Side-chain replacements in an antibody against HPr

The target is HPr from Eubacteriales, a small phosphocarrier protein of bacterial sugar uptake. The site spans several beta strands, nearby loops and a short helix. All structures and changes in binding described here come from computation, and none from measurement.

Target sequence: MKEYQYVVEDPMGLHARPASMIFIEAGKYMCSIEAYWNLQKADCKSLLAIMGLGAKKGDEVIFRFEGEDEDAAYYAIRSVLDKK

Starting antibody Fv: VH: QVQLVESGGGVVRPGRSLRLSCAASGFTFSDYDMNWVRQAPGKGLEWVAYIDDKGTNKYYRDSVKGRFTISRDDSKNTLYLQMNSLRTEDTAVYYCARLIEVPLRPNLYLTVIAVWGLGTTVTVSS VL: DIVMTQSPLSLSVTPGEPASISCRSSQSVQSVFGFNFLDWYLQKPGHSPQLLIYLASKRASGVPDRFSGSGSGTEYTLKISRVEAEDVGVYYCMQSYQIPTTFGQGTKLEIK

Co-folded model of the target and the binder:
């Protein structure tokens, strides 16, 4: 199991564009990829779930990776989140 | 048959430490997020701390940050609360609580406090 | 922190009559998607709390249908259509919209 702590940088939060980038990348991997914010948990293989979290700029979102290809998924999602 | 039994409460002076335990049975402990909630004598409920099912994501109320540590040992089906630098305002019954996931929409969940333990009493007085 | 305010703080009800408890939040606990992050708990005398209602209106498992919840935004209500002796205790609302989660001060229900 791997985790990545991400502070939302986009002024509009996890809106459609960053949510789509996460969703598309997450779909390439077999492991579970979940996003945690406050008391909510979203499956990153669902675009509407990611957008439904409601996280805003400055909020900490935790991504959790669990499964056989978790290492590859971890680095792929970090790459997506660190790009502008 | 779901059961949560707290222990480790007692009477201590301010500045001392206590460790609370919560023994879980009747469910797969490692699948659930957990809370500690307290109730001062004659007062209402106050959330204290949260820990997720993996034991890595933790939240605390501001008044206990830096003094209290929530932890879990899934091999023993036990939740813990380490309470350091205790103050008189920490006097309360402490409840262990199991959270459940309820759907907001497909693949998006909210964690909700659903099952409460019996409580253990902590008294901090000089 | 979101402050939760209940009214009344105490309620005496004749058995078989309805009861209503209000909960007001200092800011909206409703998401932009319409979810109402408001839960209700009952603490019977000498017992730990039990979940009654979650997401403002959904009954927890085993909770009788005489309990109902409603509301949106900053105003929420718990109703008991016909109060029974076993309903005696203190009722708490709780917001789960943001951390720290916070409870109302409680409403004591008694039978007269």
């Amino acid at each position: 199991m791997k985790e990545y702590q991400y502070v939302v940088e986009d002024p509009m939060g996890l809106h459609a564009r960053p949510a789509s980038m996460i969703f598309i990348e997450a779909g390439k991997y077999m492991c579970s990829i979940e996003a945690y914010w406050n008391l909510q948990k979203a499956d990153c293989k669902s675009l509407l779930a990611i957008m439904g979290l409601g996280a805003k700029k400055g909020d900490e979102v935790i991504f959790r990776f669990e499964g056989e290809d978790e290492d590859a998924a971890y680095y792929a999602i970090r790459s997506v989140l660190d790009k502008k | 048959q779901v059961q949560l039994v707290e222990s480790g409460g007692g009477v201590v002076r301010p500045g001392r430490s206590l460790r609370l335990s919560c023994a879980a049975s009747g469910f797969t402990f490692s699948d659930y997020d957990m809370n500690w909630v307290r109730q001062a004598p004659g007062k209402g409920l106050e959330w204290v701390a949260y820990i997720d099912d993996k034991g890595t994501n933790k939240y605390y109320r501001d008044s206990v940050k830096g003094r209290f540590t929530i932890s879990r040992d899934d091999s023993k089906n036990t939740l813990y609360l380490q309470m350091n630098s205790l103050r008189t305002e920490d006097t309360a019954v402490y409840y262990c609580a199991r959270l459940i996931e309820v759907p907001l929409r497909p693949n998006l969940y909210l964690t909700v406090i659903a099952v409460w333990g019996l409580g253990t009493t902590v008294t901090v007085s000089s | 922190d979101i402050v939760m305010t209940q009214s009344p703080l105490s309620l005496s009800v004749t058995p078989g009559e309805p009861a209503s408890i209000s909960c007001r939040s200092s800011q909206s606990v409703q998401s932009v998607f319409g979810f109402n992050f408001l839960d209700w708990y009952l603490q019977k005398p000498g017992h730990s709390p039990q979940l009654l209602i979650y997401l403002a209106s959904k009954r927890a498992s085993g909770v009788p249908d005489r309990f109902s919840g409603s509301g949106s935004g900053t105003e929420y209500t718990l109703k008991i259509s016909r109060v029974e002796a076993e309903d005696v205790g203190v009722y708490y609302c709780m917001q789960s919209y943001q951390i720290p989660t916070t409870f109302g001060q409680g409403t004591k229900l008694e039978i007269k």

Antibody residues are labelled heavy or light and numbered sequentially along each chain. Each variant is compared with the reference, the best design up to that point.

1. Heavy Leu108, in CDR-H3, rests against target Ala42, Ala49, Gly52 and Leu53. Should we expect leucine 108 to lysine to leave binding intact, or change it? Prediction: Change it, much for the worse. No reliable model of the complex emerges, so the new contacts are unknown. Burying a charge in this nonpolar patch is probably costly.

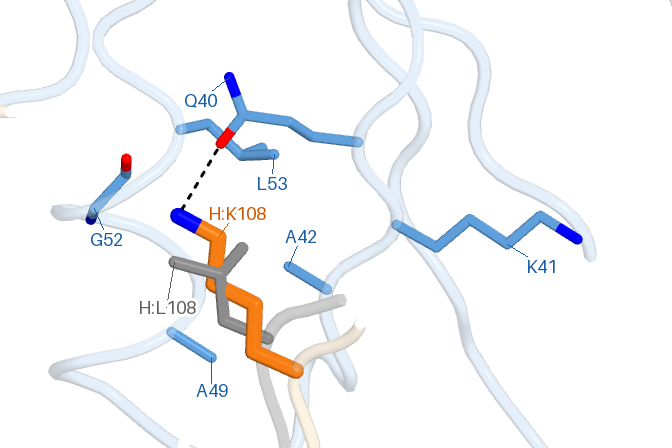
Heavy leucine 108 (gray) to lysine (orange), with target residues in blue, including Ala42, Ala49, Gly52 and Leu53. Throughout, dashed lines are the polar contacts of just the one model drawn; only those that persist from model to model count as bonds in the text.

2. Say we engineer heavy leucine 108 to threonine, at the same nonpolar patch. Gain, loss, or no real change in binding? Prediction: A large loss. Again the antibody cannot be placed with confidence. Threonine is uncharged, but may be too short and polar to fill leucine's space.

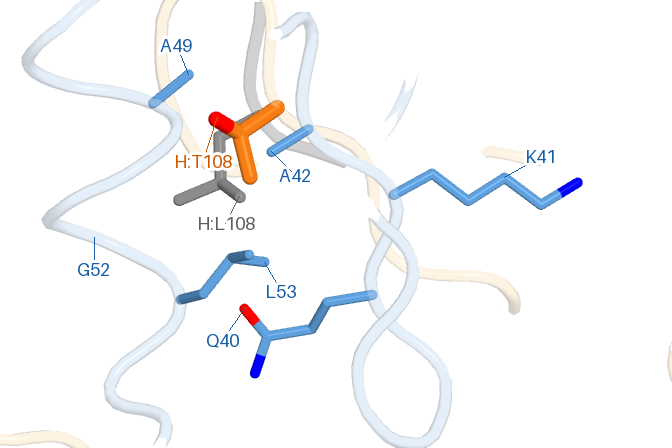
Heavy leucine 108 to threonine, with target Ala42, Ala49, Gly52 and Leu53.

3. Heavy leucine 108 to phenylalanine offers that patch an aromatic ring. Does this variant bind more tightly or more loosely than the reference? Prediction: More loosely. The ring keeps leucine's partners and adds target Gln40, but heavy Leu104 loses Gln40 and heavy Asn107 loses target Ser46. The extra bulk seems to displace the surrounding loop.

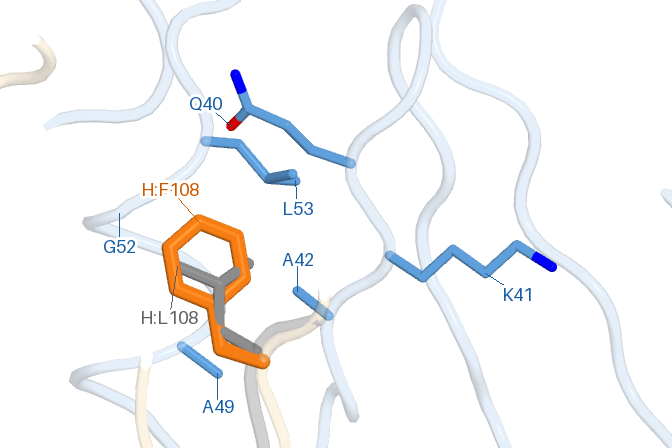
Heavy leucine 108 to phenylalanine, with target Gln40, Ala42, Ala49 and Leu53.

4. Heavy Lys54, in CDR-H2, forms a salt bridge with target Glu66 and touches target Met1 and Arg64. True or false: lysine 54 to tyrosine weakens binding? Prediction: False; binding barely shifts, and lysine stays. Tyrosine contacts the same residues and hydrogen-bonds to Glu66, which may compensate for the lost salt bridge.

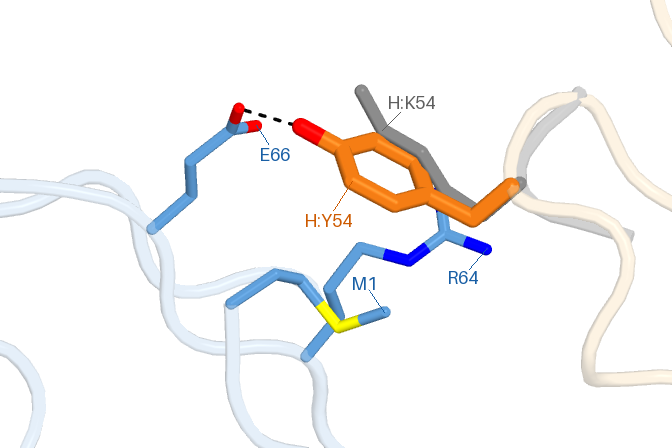
Heavy lysine 54 to tyrosine, with target Met1, Arg64 and Glu66.

5. Light Ile99, in CDR-L3, lies against target loop residues Asn38 and Leu39. Should we expect isoleucine 99 to leucine to leave binding intact, or change it? Prediction: Leave it essentially intact, so isoleucine stays. Leucine gives up Asn38 but holds Leu39, suggesting that this hydrophobic contact matters more.

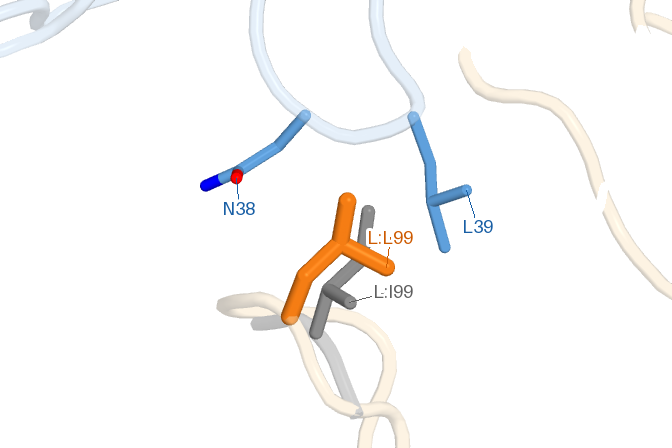
Light isoleucine 99 to leucine, with target Asn38 and Leu39.

6. Heavy Asn107, in CDR-H3, touches target Asp43 and Ser46, and its backbone hydrogen-bonds to that of Asp43. Say we engineer asparagine 107 to glycine. Gain, loss, or no real change? Prediction: Gain, and this variant becomes the reference. The backbone bond survives, and the backbone of heavy Pro106 gains a hydrogen bond to Ser46. Glycine's flexibility probably lets the loop settle with less strain.

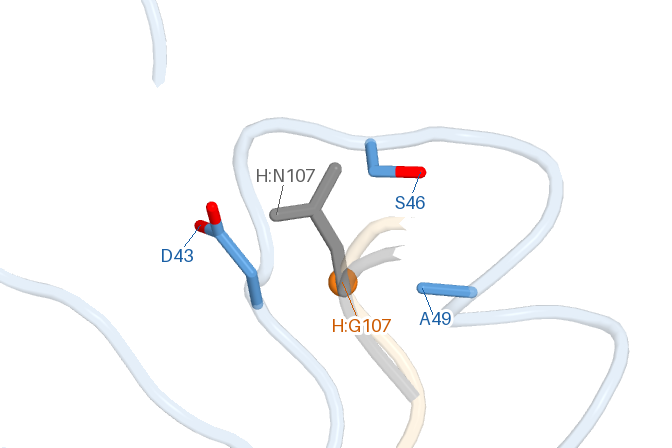
Heavy asparagine 107 to glycine, with target Asp43, Ser46 and Ala49.

7. Heavy Gly107 meets target Asp43 through the backbone alone. With glycine 107 to threonine, does the antibody bind more tightly or more loosely? Prediction: Far more loosely. Threonine keeps the bond and leans on Asp43, but heavy Pro106 loses target Ser46 and light Ile99 loses target Leu39. A beta-branched residue may resist a backbone shape that asparagine tolerates and glycine adopts easily.

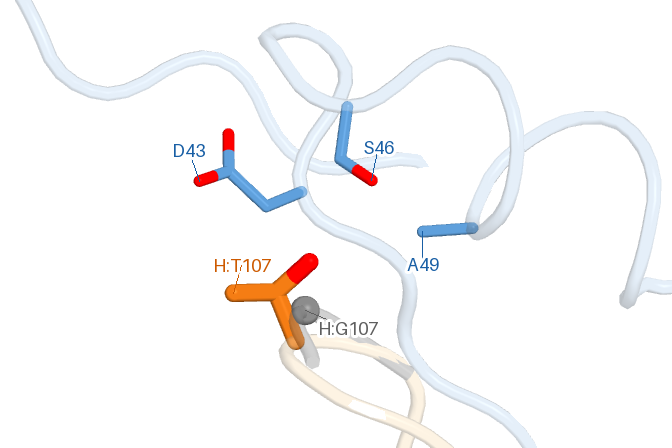
Heavy glycine 107 to threonine, with target Asp43, Ser46 and Ala49.

8. Heavy Lys54 still pairs with target Glu66 and touches target Met1 and Arg64. True or false: lysine 54 to glutamine weakens binding? Prediction: True, it becomes weaker. Only the Arg64 contact remains. Tyrosine also lacks the charge, so the likely trouble is that glutamine lets go of Glu66 and Met1 altogether.

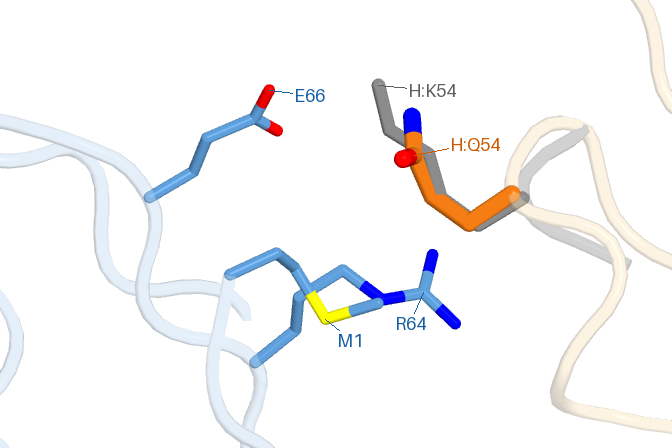
Heavy lysine 54 to glutamine, with target Met1, Arg64 and Glu66.

9. Light Ile99 contacts target Asn38 and Leu39, and in this reference its backbone also hydrogen-bonds to Asn38. Should we expect isoleucine 99 to serine to leave binding intact, or change it? Prediction: Change it, for the worse. Serine keeps only the hydrogen bond. Light Tyr97 gains a backbone bond to Asn38, while heavy Pro106 loses its bond to target Ser46. A small polar side chain presumably cannot cover Leu39.

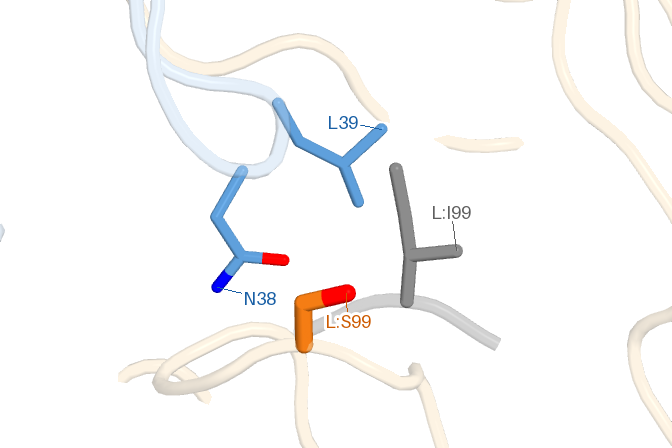
Light isoleucine 99 to serine, with target Asn38 and Leu39.

10. Light Tyr97, in CDR-L3, only grazes target Asn38. Say we engineer tyrosine 97 to serine. Gain, loss, or no real change? Prediction: Gain, and the serine joins heavy Gly107 in the reference. Its backbone hydrogen-bonds to Asn38. Removing a bulky, little-used ring may let the loop approach more comfortably.

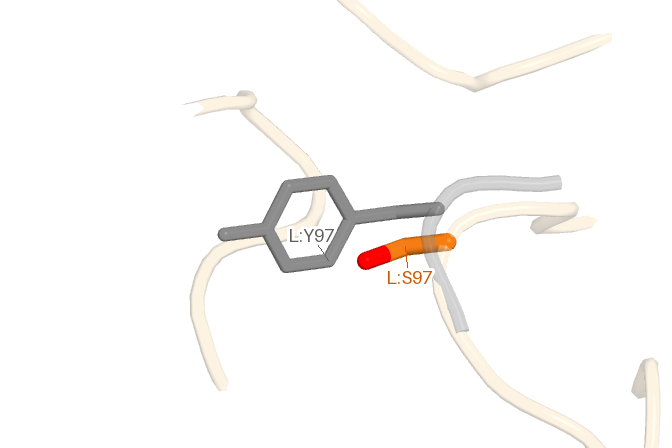
Light tyrosine 97 to serine, with no target residue near enough to be drawn.

11. Heavy Asn57, in CDR-H2, makes only glancing contact with target Ile62 and Arg64. With asparagine 57 to isoleucine, does the antibody bind more tightly or more loosely? Prediction: More tightly than the reference, and the replacement is carried forward. Isoleucine nestles against target Tyr36 and Ile62. This largely nonpolar strand surface likely suits a hydrocarbon better than an amide.

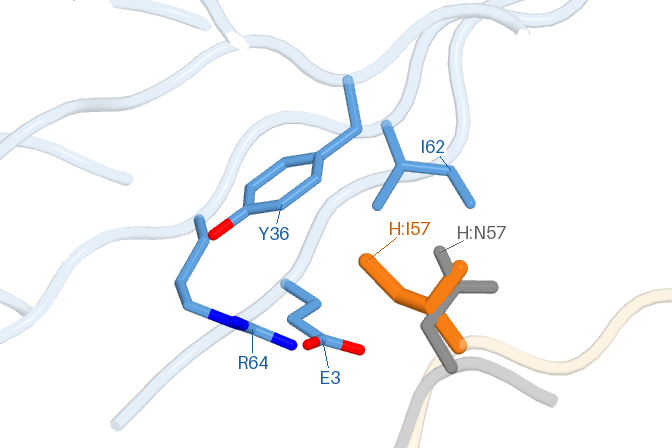
Heavy asparagine 57 to isoleucine, with target Glu3, Tyr36, Ile62 and Arg64.

12. Light Ile99 still holds target Asn38 and Leu39. True or false: isoleucine 99 to tyrosine weakens binding? Prediction: True, it becomes weaker. Tyrosine touches target Trp37 and Asn38 but leaves Leu39, and light positions 97 and 99 both lose their hydrogen bonds to Asn38. Among other shifts, heavy Tyr59 gains bonds to the target backbone, while heavy Asp53 loses its salt bridge to target Arg64. The ring appears too large to fit without moving the antibody.

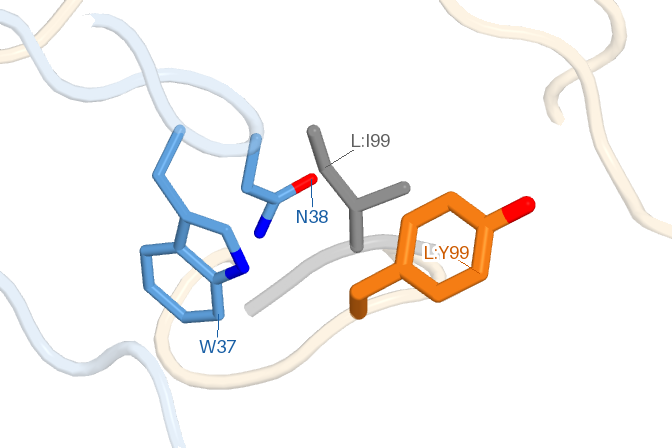
Light isoleucine 99 to tyrosine, with the old antibody laid onto the new pose beside target Trp37 and Asn38.

13. Heavy Asp52, in CDR-H2, forms a salt bridge with target Arg64 but sits near the like charge of target Glu3. Should we expect aspartate 52 to glutamine to leave binding intact, or change it? Prediction: Change it, for the worse. Glutamine touches and hydrogen-bonds to target Tyr36, and heavy Thr56 settles against Glu3. The lost salt bridge apparently outweighs both these contacts and any relief from repulsion.

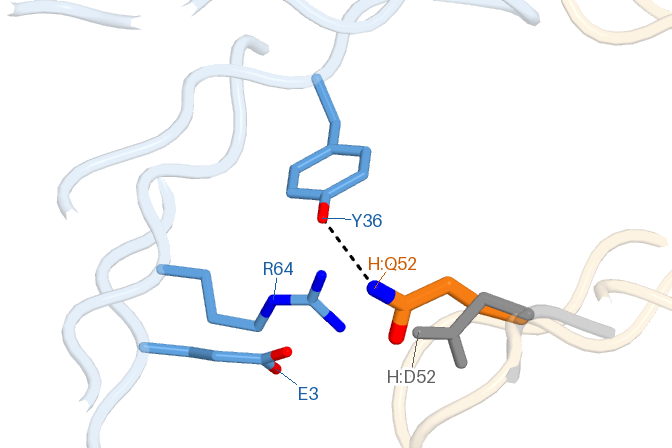
Heavy aspartate 52 to glutamine, with target Glu3, Tyr36 and Arg64.

14. Light Phe37, in CDR-L1, rests on target Gln40. Say we engineer phenylalanine 37 to tryptophan. Gain, loss, or no real change? Prediction: A large loss. Tryptophan still meets Gln40, and heavy Tyr59 gains contact with target Asn38, so the contacts do not explain the result. Crowding by the larger ring is one possibility.

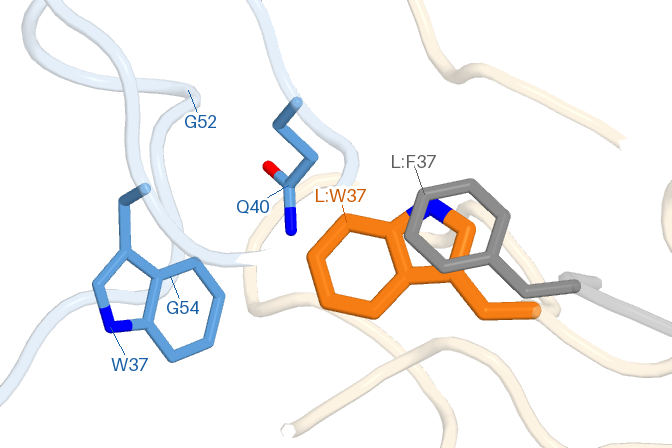
Light phenylalanine 37 to tryptophan, with target Trp37, Gln40, Gly52 and Gly54.

15. Heavy Arg105, in CDR-H3, lies against Leu48 in the target helix. With arginine 105 to isoleucine, does the antibody bind more tightly or more loosely? Prediction: More tightly, and this variant becomes the reference. Isoleucine touches the same residue, so no new contact accounts for the gain. A compact, uncharged side chain may simply be a better neighbor for leucine.

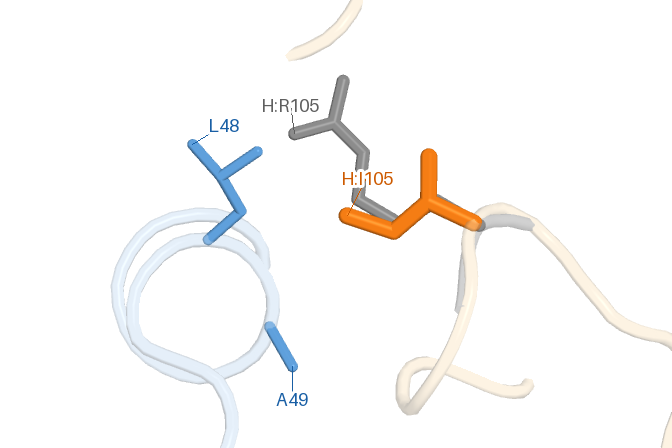
Heavy arginine 105 to isoleucine, with target Leu48 and Ala49.

The best design overall combines heavy asparagine 57 to isoleucine, heavy arginine 105 to isoleucine, heavy asparagine 107 to glycine and light tyrosine 97 to serine. It is predicted to bind far better than the starting antibody, and its interface is modelled with confidence.

Final sequence: VH: QVQLVESGGGVVRPGRSLRLSCAASGFTFSDYDMNWVRQAPGKGLEWVAYIDDKGTIKYYRDSVKGRFTISRDDSKNTLYLQMNSLRTEDTAVYYCARLIEVPLIPGLYLTVIAVWGLGTTVTVSS VL: DIVMTQSPLSLSVTPGEPASISCRSSQSVQSVFGFNFLDWYLQKPGHSPQLLIYLASKRASGVPDRFSGSGSGTEYTLKISRVEAEDVGVYYCMQSSQIPTTFGQGTKLEIK

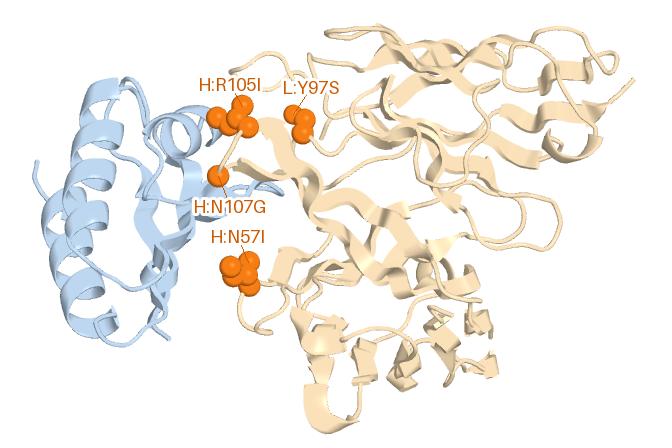
The whole final complex, with the target pale blue, the antibody pale orange and side chains that differ from the start as orange spheres.

What does HPr want from a binder? The predictions favor a CDR-H3 that pairs its backbone with target Leu39, Lys41 and Asp43 through heavy Thr111, Tyr109 and a flexible Gly107. Around it they favor medium-sized aliphatic side chains: heavy Leu108 between target Ala42 and the helix, heavy Ile105 on target Leu48, heavy Ile57 on target Tyr36 and Ile62, and isoleucine or leucine at light 99 on target Leu39. Light 97 does better with a small serine than with tyrosine.

The predictions also favor keeping partners for the target's charges: aspartate at heavy 52 for Arg64, and lysine or tyrosine at heavy 54 for Glu66. Heavy Asp53 also pairs with target Arg64, and heavy Asp33 and Glu101 with target Lys41, though no variant tests them.

The replacements predicted to cost most are lysine or threonine at heavy 108, threonine at heavy 107 and tryptophan at light 37. The predictions also disfavor phenylalanine at heavy 108, glutamine at heavy 52 or 54, and serine or tyrosine at light 99.